Target, the proteic killer suppression protein: MTIKNPHKAFLHPGLRRFWLSGAQDLSGISPTWAKALRLALVHLDSAKSLVDIQAAYGRIKNVKLLAGHNRRYAMEINSNWRLTFNCDDPSSGEVTLLDIEDLHRRGGAKRH

Starting binder, a nanobody: QVQLVESGGGLVQAGGSLRLSCAASGFTSSNYVDAWYRQAPGKQRELVAAINTDGGTNYADFVKGRFTISRGNAKNTVYLQMNSLSVEDTAVYYCATLEFSPDSPSPLYWGQGTQVTVSS

Here is the predicted structure of the unmutated complex.
Amino acid sequence: MTIKNPHKAFLHPGLRRFWLSGAQDLSGISPTWAKALRLALVHLDSAKSLVDIQAAYGRIKNVKLLAGHNRRYAMEINSNWRLTFNCDDPSSGEVTLLDIEDLHRRGGAKRH
Amino acid sequence: QVQLVESGGGLVQAGGSLRLSCAASGFTSSNYVDAWYRQAPGKQRELVAAINTDGGTNYADFVKGRFTISRGNAKNTVYLQMNSLSVEDTAVYYCATLEFSPDSPSPLYWGQGTQVTVSS
């Protein structure tokens, strides 16, 4: 389990409710993101390292290290939005500080 | 370009030990994770162990305590020390490297694999 403390791991409250409700509570995210978010979060939660995420995720959607950060990464939700997270030890895959950010803006990332 | 070459596989009796090696070259980033995966016939490829650039390690639940991932002094070789082997450990073992560059896709490189066969 790489999302070990889901009550504290999420910066985004709507994303937390979505995850804790088993993808049933959409009251803080766009319903159009639900399938992509569920798949991404399931992969993050089951992975044993960040290598597992990249190995399982497929060639179209990749984990990317964010510029200006040492241990913050992104996975695309769609052409505009990304799921962002910290992974302090990429060999372990434990993730924290999960958020939803605008893919096309830096420093001005907007939560949904 | 990263190139990965595994060696050290072979036939070993149950209870025995093997040490796998992975020679790695061509890194363009100082931010990467090395890993060992394995794949038995008809099964999905699965993580065995991973090691990050500062030496932090992680192991799959099934190998914890029996296997040890490490790096050589020059850091261009990754090892997997495998002890207390059983028939269930029979597989092709692959080394892999995930390389990170800012705001870019994180390529995952694979070696060609080395066969480990454990006989009862």

The site on the target combines a helical patch (L50, V51, D52, Q54, A55), Y73 on a strand, and loops that include K48, I60 to H69 and D89 to S92. The binder's CDR3 loop lies along target N62 to A67 and reaches the helix, its CDR2 meets the loop around target S91, and its framework Y37 hydrogen-bonds to target D52. Numbering is sequential along each chain and follows no antibody scheme.

All structures and binding effects here are computed, not measured. Each step alters the parent, meaning the best design so far, and every change is in the binder.

Step 1. Do F100L, P102E and S106L strengthen the binder's hold on the target?

Prediction: Yes, they strengthen it, and this variant becomes the parent. In CDR3, S106 offers only hydrogen bonds to target Q54 and V63. L106 bonds to both through its backbone and adds packing against target Q54, V63, K64 and Y73. E102 keeps proline's contact with target A67 and reaches L65 and the G68 backbone, while L100 trades target L50, L65 and Y73 for P90. Covering a partly nonpolar surface with L106 plausibly helps, though the three changes share the credit.

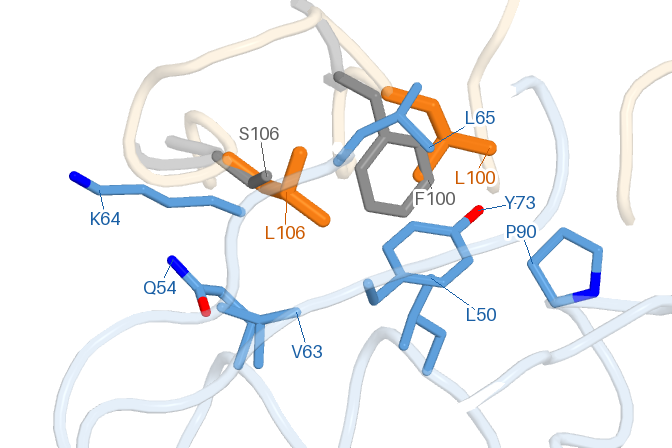
S106L and F100L, with old side chains gray and new ones orange, beside target residues in blue, including Q54, V63, Y73 and P90. These views use one predicted model apiece and draw its polar contacts as dashes; the text counts only contacts that most of the models share.

Step 2. If the binder carried A35G, N58T and L106Y, would its binding get stronger?

Prediction: No, it would weaken greatly, with no reliable bound structure to inspect. In the parent, N58 hydrogen-bonds to the target's K48 backbone and rests against S91 and S92. Threonine may lack that reach, and tyrosine may crowd the space L106 fills.

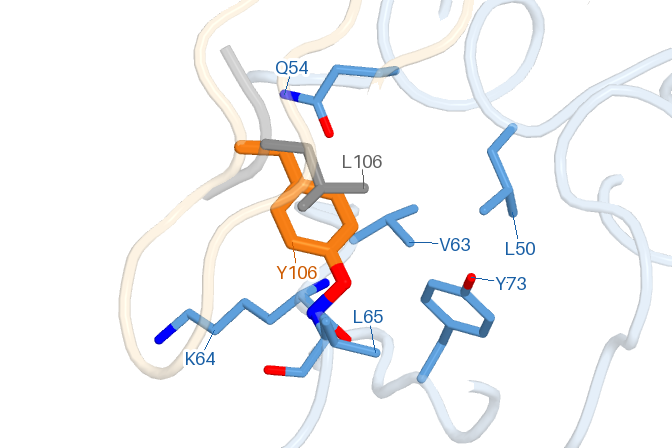
L106Y with target Q54, V63, K64 and Y73.

Step 3. Would the binder bind better or worse after P105L and L106T?

Prediction: Worse. T106 adds hydrogen bonds to target Q54 and V63 but loses leucine's packing against Q54, K64 and Y73. L105 keeps target N62 and lets go of K64. Extra polar bonds apparently do not repay the lost packing.

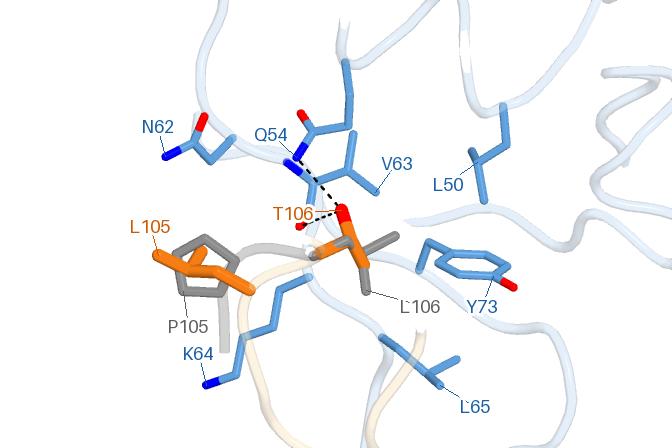
L106T and P105L with target Q54, N62, V63 and K64.

Step 4. Would E102L, D103V and L106H be a gain or a loss for binding?

Prediction: A large loss, and the binder cannot be placed with confidence. The changes remove two CDR3 side chains that bond to the target backbone at G68 and A67, and put a polar ring where leucine packs. Any of these could contribute.

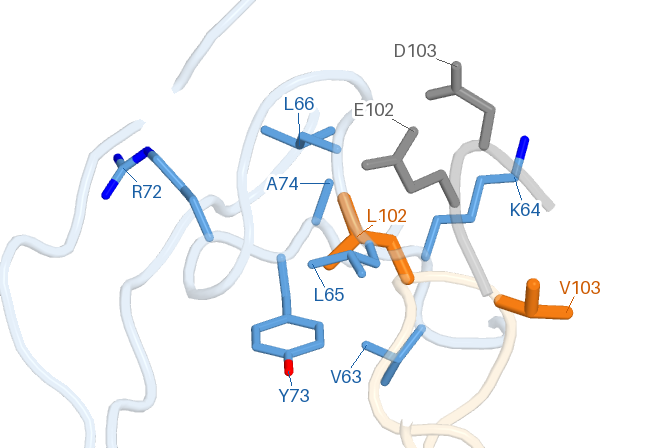
E102L and D103V laid onto the parent's pose, near target K64, L65, L66 and Y73.

Step 5. What is the net effect on binding of S104Q and L106A?

Prediction: A net loss. Binder position 104 only grazes the target before and after. A106 keeps both backbone hydrogen bonds but is too short to pack against target Q54, V63, K64 and Y73, which suggests that the leucine side chain itself matters.

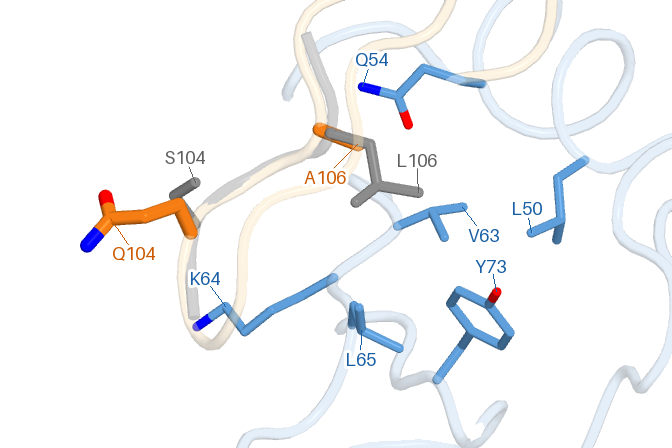
L106A and S104Q with target Q54, V63, K64 and Y73.

Step 6. Do S104D, P105S and L106N tighten the binder's grip?

Prediction: No, binding gets weaker. D104 gains a salt bridge to target K64, but S105 and N106 merely brush target N62, and binder D103 loses target L65 and A67. One charge pair seems a poor exchange for a well-seated CDR3.

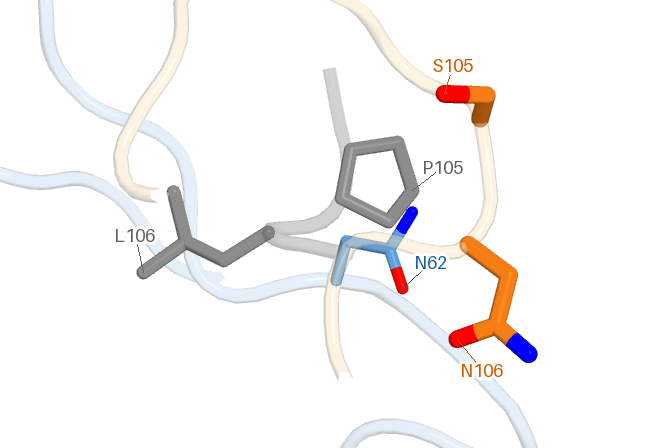
L106N and P105S near target N62, with the parent laid onto the new pose.

Step 7. If the binder carried S101R, D103T and P105L, would it bind more strongly?

Prediction: No, binding would weaken instead. R101, like serine, hardly reaches target L65. T103 loses aspartate's hydrogen bonds to target L65 and A67, and L105 again gives up target K64. Proline's rigidity may help shape this loop.

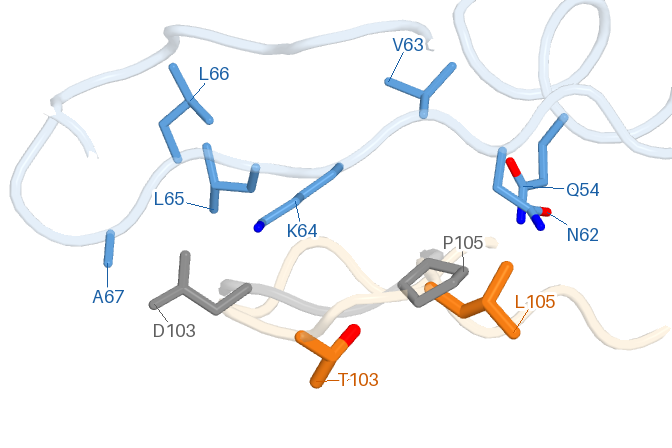
P105L and D103T with target N62, K64, L65 and A67.

Step 8. Would binding be better or worse after A50Y and G56K?

Prediction: Far worse, with no dependable pose. Both parent residues are tiny and sit in CDR2 beside target S91, so there may be too little room for one or both replacements.

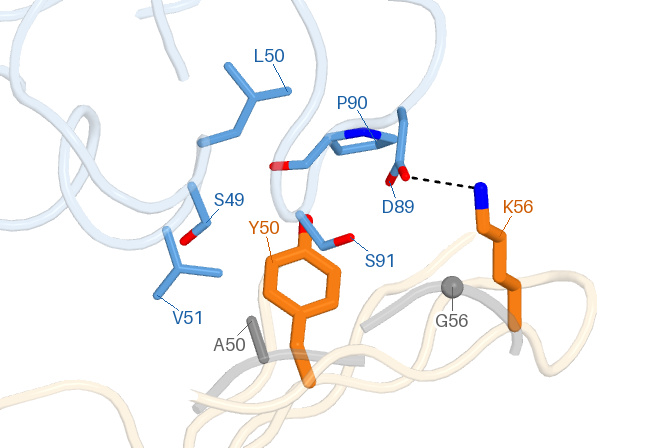
A50Y and G56K with target V51, D89, P90 and S91.

Step 9. Would A35L and N58L be a gain or a loss?

Prediction: A large loss, and the bound arrangement is uncertain. Leucine cannot make the side-chain hydrogen bond from binder N58 to target K48. Binder A35 scarcely meets target V51, and enlarging it might disturb the nanobody's own packing.

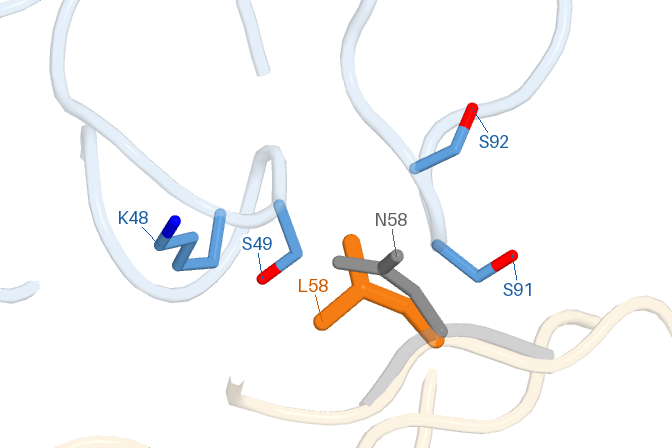
N58L laid onto the parent's pose, near target K48, S49, S91 and S92.

Step 10. What is the net effect of giving the parent A35Y and I51Y?

Prediction: A large net loss in binding, again without a trustworthy structure. Binder A35 and I51 only skim target V51 and S91, respectively, so lost contacts explain little. Crowding by two aromatic rings is one possibility.

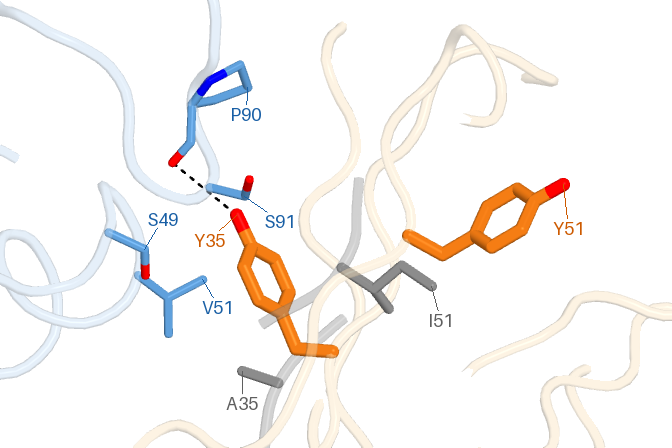
A35Y and I51Y with target S49, V51, P90 and S91.

Step 11. Do N52S and D103G strengthen the binder's hold?

Prediction: Yes, and both are carried forward. In CDR2, S52 exchanges a hydrogen bond to target D89 for packing against P90. G103 loses target A67 but keeps the backbone bond to L65. The contacts do not explain the gain, though glycine's flexibility may ease strain in CDR3.

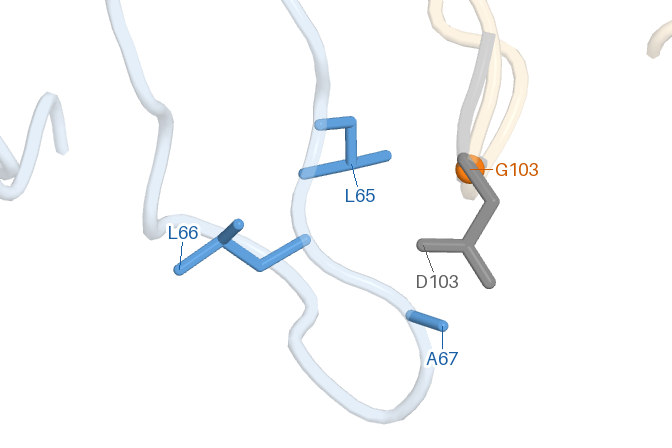
D103G with target L65, L66 and A67.

Step 12. If the binder carried G56H and L106W, would its binding get stronger?

Prediction: No, it would weaken. H56 adds contact with target D89, and W106 spreads onto target L50 and L65. However, leucine's backbone-to-backbone bond with target V63 gives way to a different hydrogen bond. The large ring may shift the loop, so more contact need not mean a better fit.

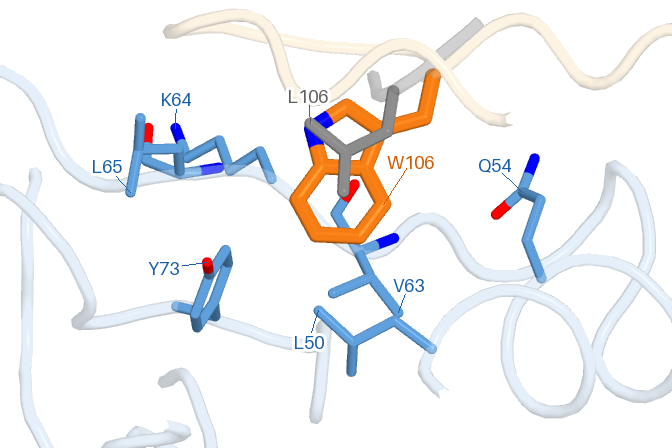
L106W with target L50, Q54, V63, L65 and Y73.

Step 13. Would the binder bind better or worse after S52D, N58Q and S104N?

Prediction: Much worse, with no convincing placement. Binder position 104 has little contact to lose. D52 could be repelled by target D89, and the longer Q58 could misplace the amide that bonds to the backbone of target K48 and S91.

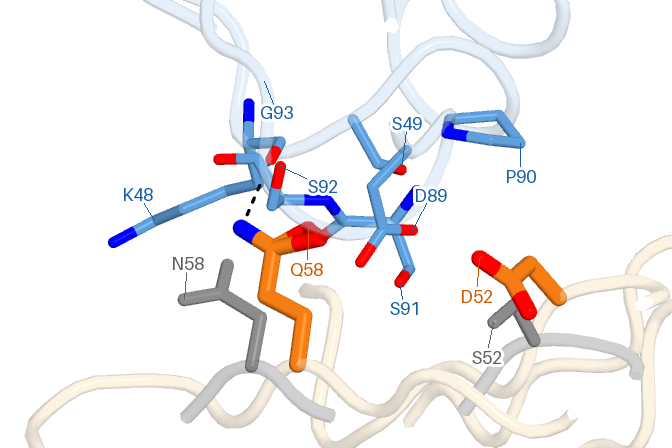
N58Q and S52D with target K48, D89, P90 and S91.

Step 14. Would G56L, S101L and L108M be a gain or a loss for binding?

Prediction: A loss. L56 keeps its backbone bond to target S91 and adds contact with D89, while L101 remains marginal. M108, in CDR3, retains target Q54 and A55 and adds V51. These contacts leave the decline unexplained.

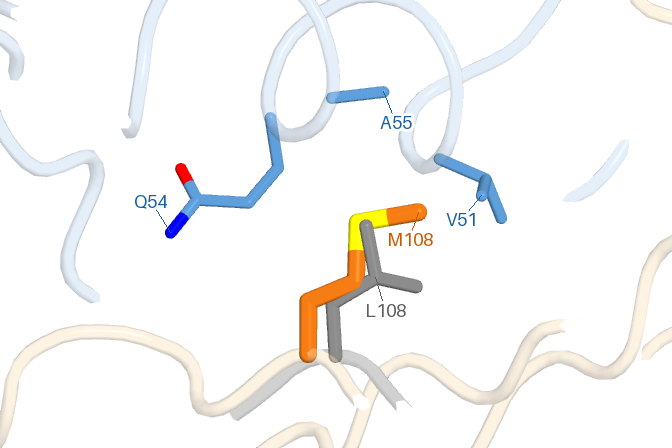
L108M with target V51, Q54 and A55.

Step 15. What is the net effect on binding of S104M and L108W?

Prediction: A large net loss. M104 stays at the fringe, and W108 meets target Q54 and A55 just as leucine does. The contacts show no cause, although tryptophan may be too bulky to sit comfortably against the helix.

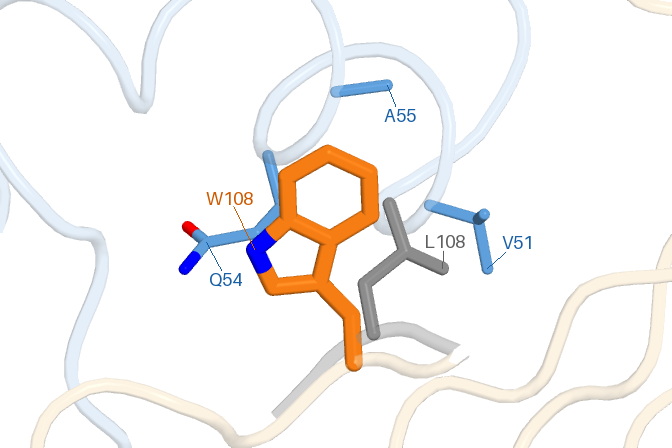
L108W with target V51, Q54 and A55.

Step 16. Do V33N, S52K and S101Q strengthen binding?

Prediction: No, it gets far weaker, and no reliable complex emerges. In the parent, CDR1's V33 lies against target V51 and P90, S52 also meets P90, and S101 makes little contact. Polar asparagine and long, charged lysine probably suit that nonpolar patch poorly.

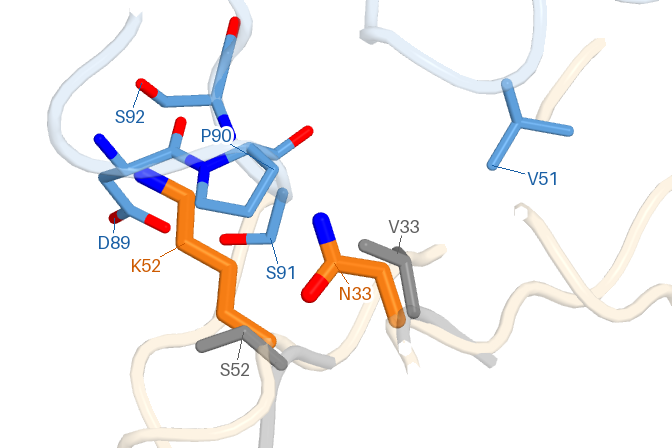
V33N and S52K laid onto the parent's pose, near target V51, D89 and P90.

Step 17. If the binder carried S52Q and S104R, would it bind more strongly?

Prediction: No, binding would stay about the same, so the parent is kept. Q52 retains target P90, adds S91 and hydrogen-bonds to D89, while R104 remains peripheral. The extra contacts bring no evident benefit.

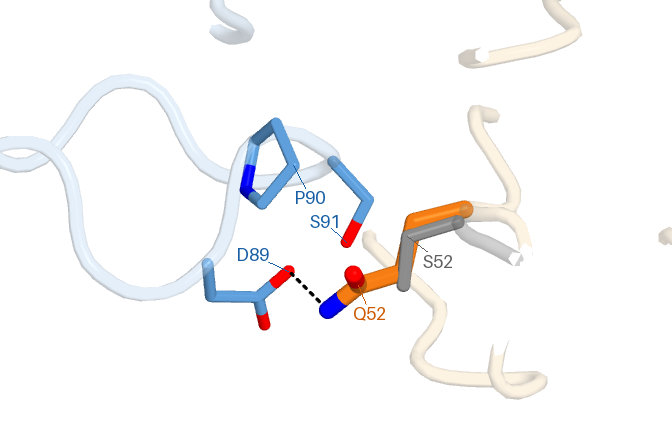
S52Q with target D89, P90 and S91.

Step 18. Would binding be better or worse after I51T and S104Q?

Prediction: Better, and this variant becomes the parent. As before, binder position 51 only grazes target S91, and 104 only skims target V63 to L65. Elsewhere, binder D54 gains a salt bridge to target R71, and binder Y37 packs against target D52, so the benefit may be indirect. S104Q also appears in step 5, hinting that L106A is the liability there.

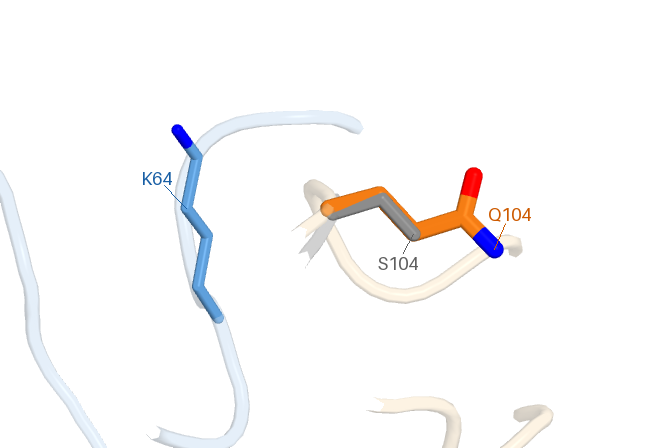
S104Q with target K64.

Step 19. Would N58S, E102H and P105L be a gain or a loss?

Prediction: A loss. S58 bonds to the backbone of target S91 instead of K48, H102 trades target A67 for the H69 backbone, and L105 leaves target K61 and K64 for N62. Binder Y37 also loses its packing against target D52. The new contacts apparently fail to replace the old.

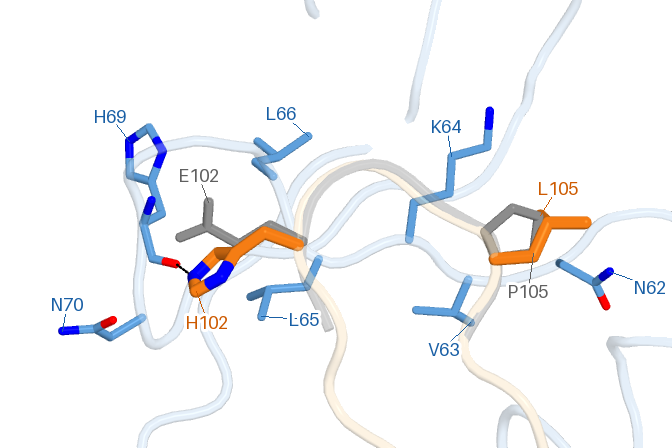
E102H and P105L with target N62, K64, L65 and H69.

The best design comes from step 18 and carries I51T, N52S, F100L, P102E, D103G, S104Q and S106L. It is predicted to bind far better than the start, with moderate confidence in the modelled interface.

Final binder: QVQLVESGGGLVQAGGSLRLSCAASGFTSSNYVDAWYRQAPGKQRELVAATSTDGGTNYADFVKGRFTISRGNAKNTVYLQMNSLSVEDTAVYYCATLELSEGQPLPLYWGQGTQVTVSS

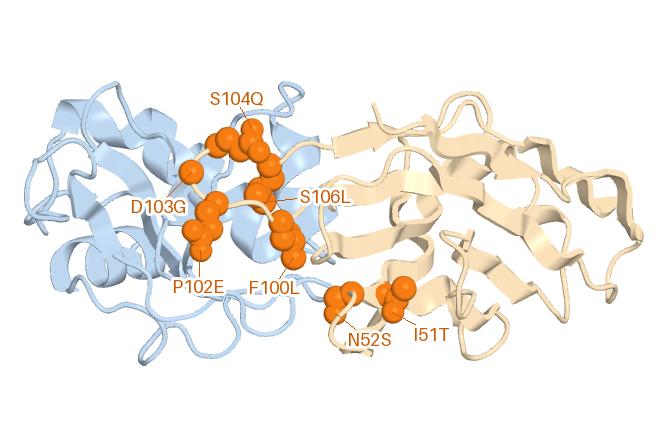
The final complex, with the target pale blue, the binder pale orange and side chains that differ from the start as orange spheres.

Against this target, the predictions favor a CDR3 that combines backbone hydrogen bonds with medium-sized nonpolar side chains. Binder L106 does both, bonding to target Q54 and V63 while packing against V63, K64 and Y73. Binder G103 pairs with the backbone of target L65, E102 and P105 rest on the same target loop, and L98 and L108 cover the helix. Outside CDR3, the favored design has nonpolar V33 against target V51 and P90, Y37 bonded to target D52, acidic D54 opposite target R71, and the N58 amide at the backbone of target K48. Small residues at binder 50, 52 and 56 suit the target's P90 and S91, although glutamine appears tolerated at 52.

The predictions disfavor replacing binder A35, N58, P105 or L106, enlarging 50, 56 or 108, and putting a charge at 52. Each warning comes from combined changes, so it is firmest where it recurs most, at L106.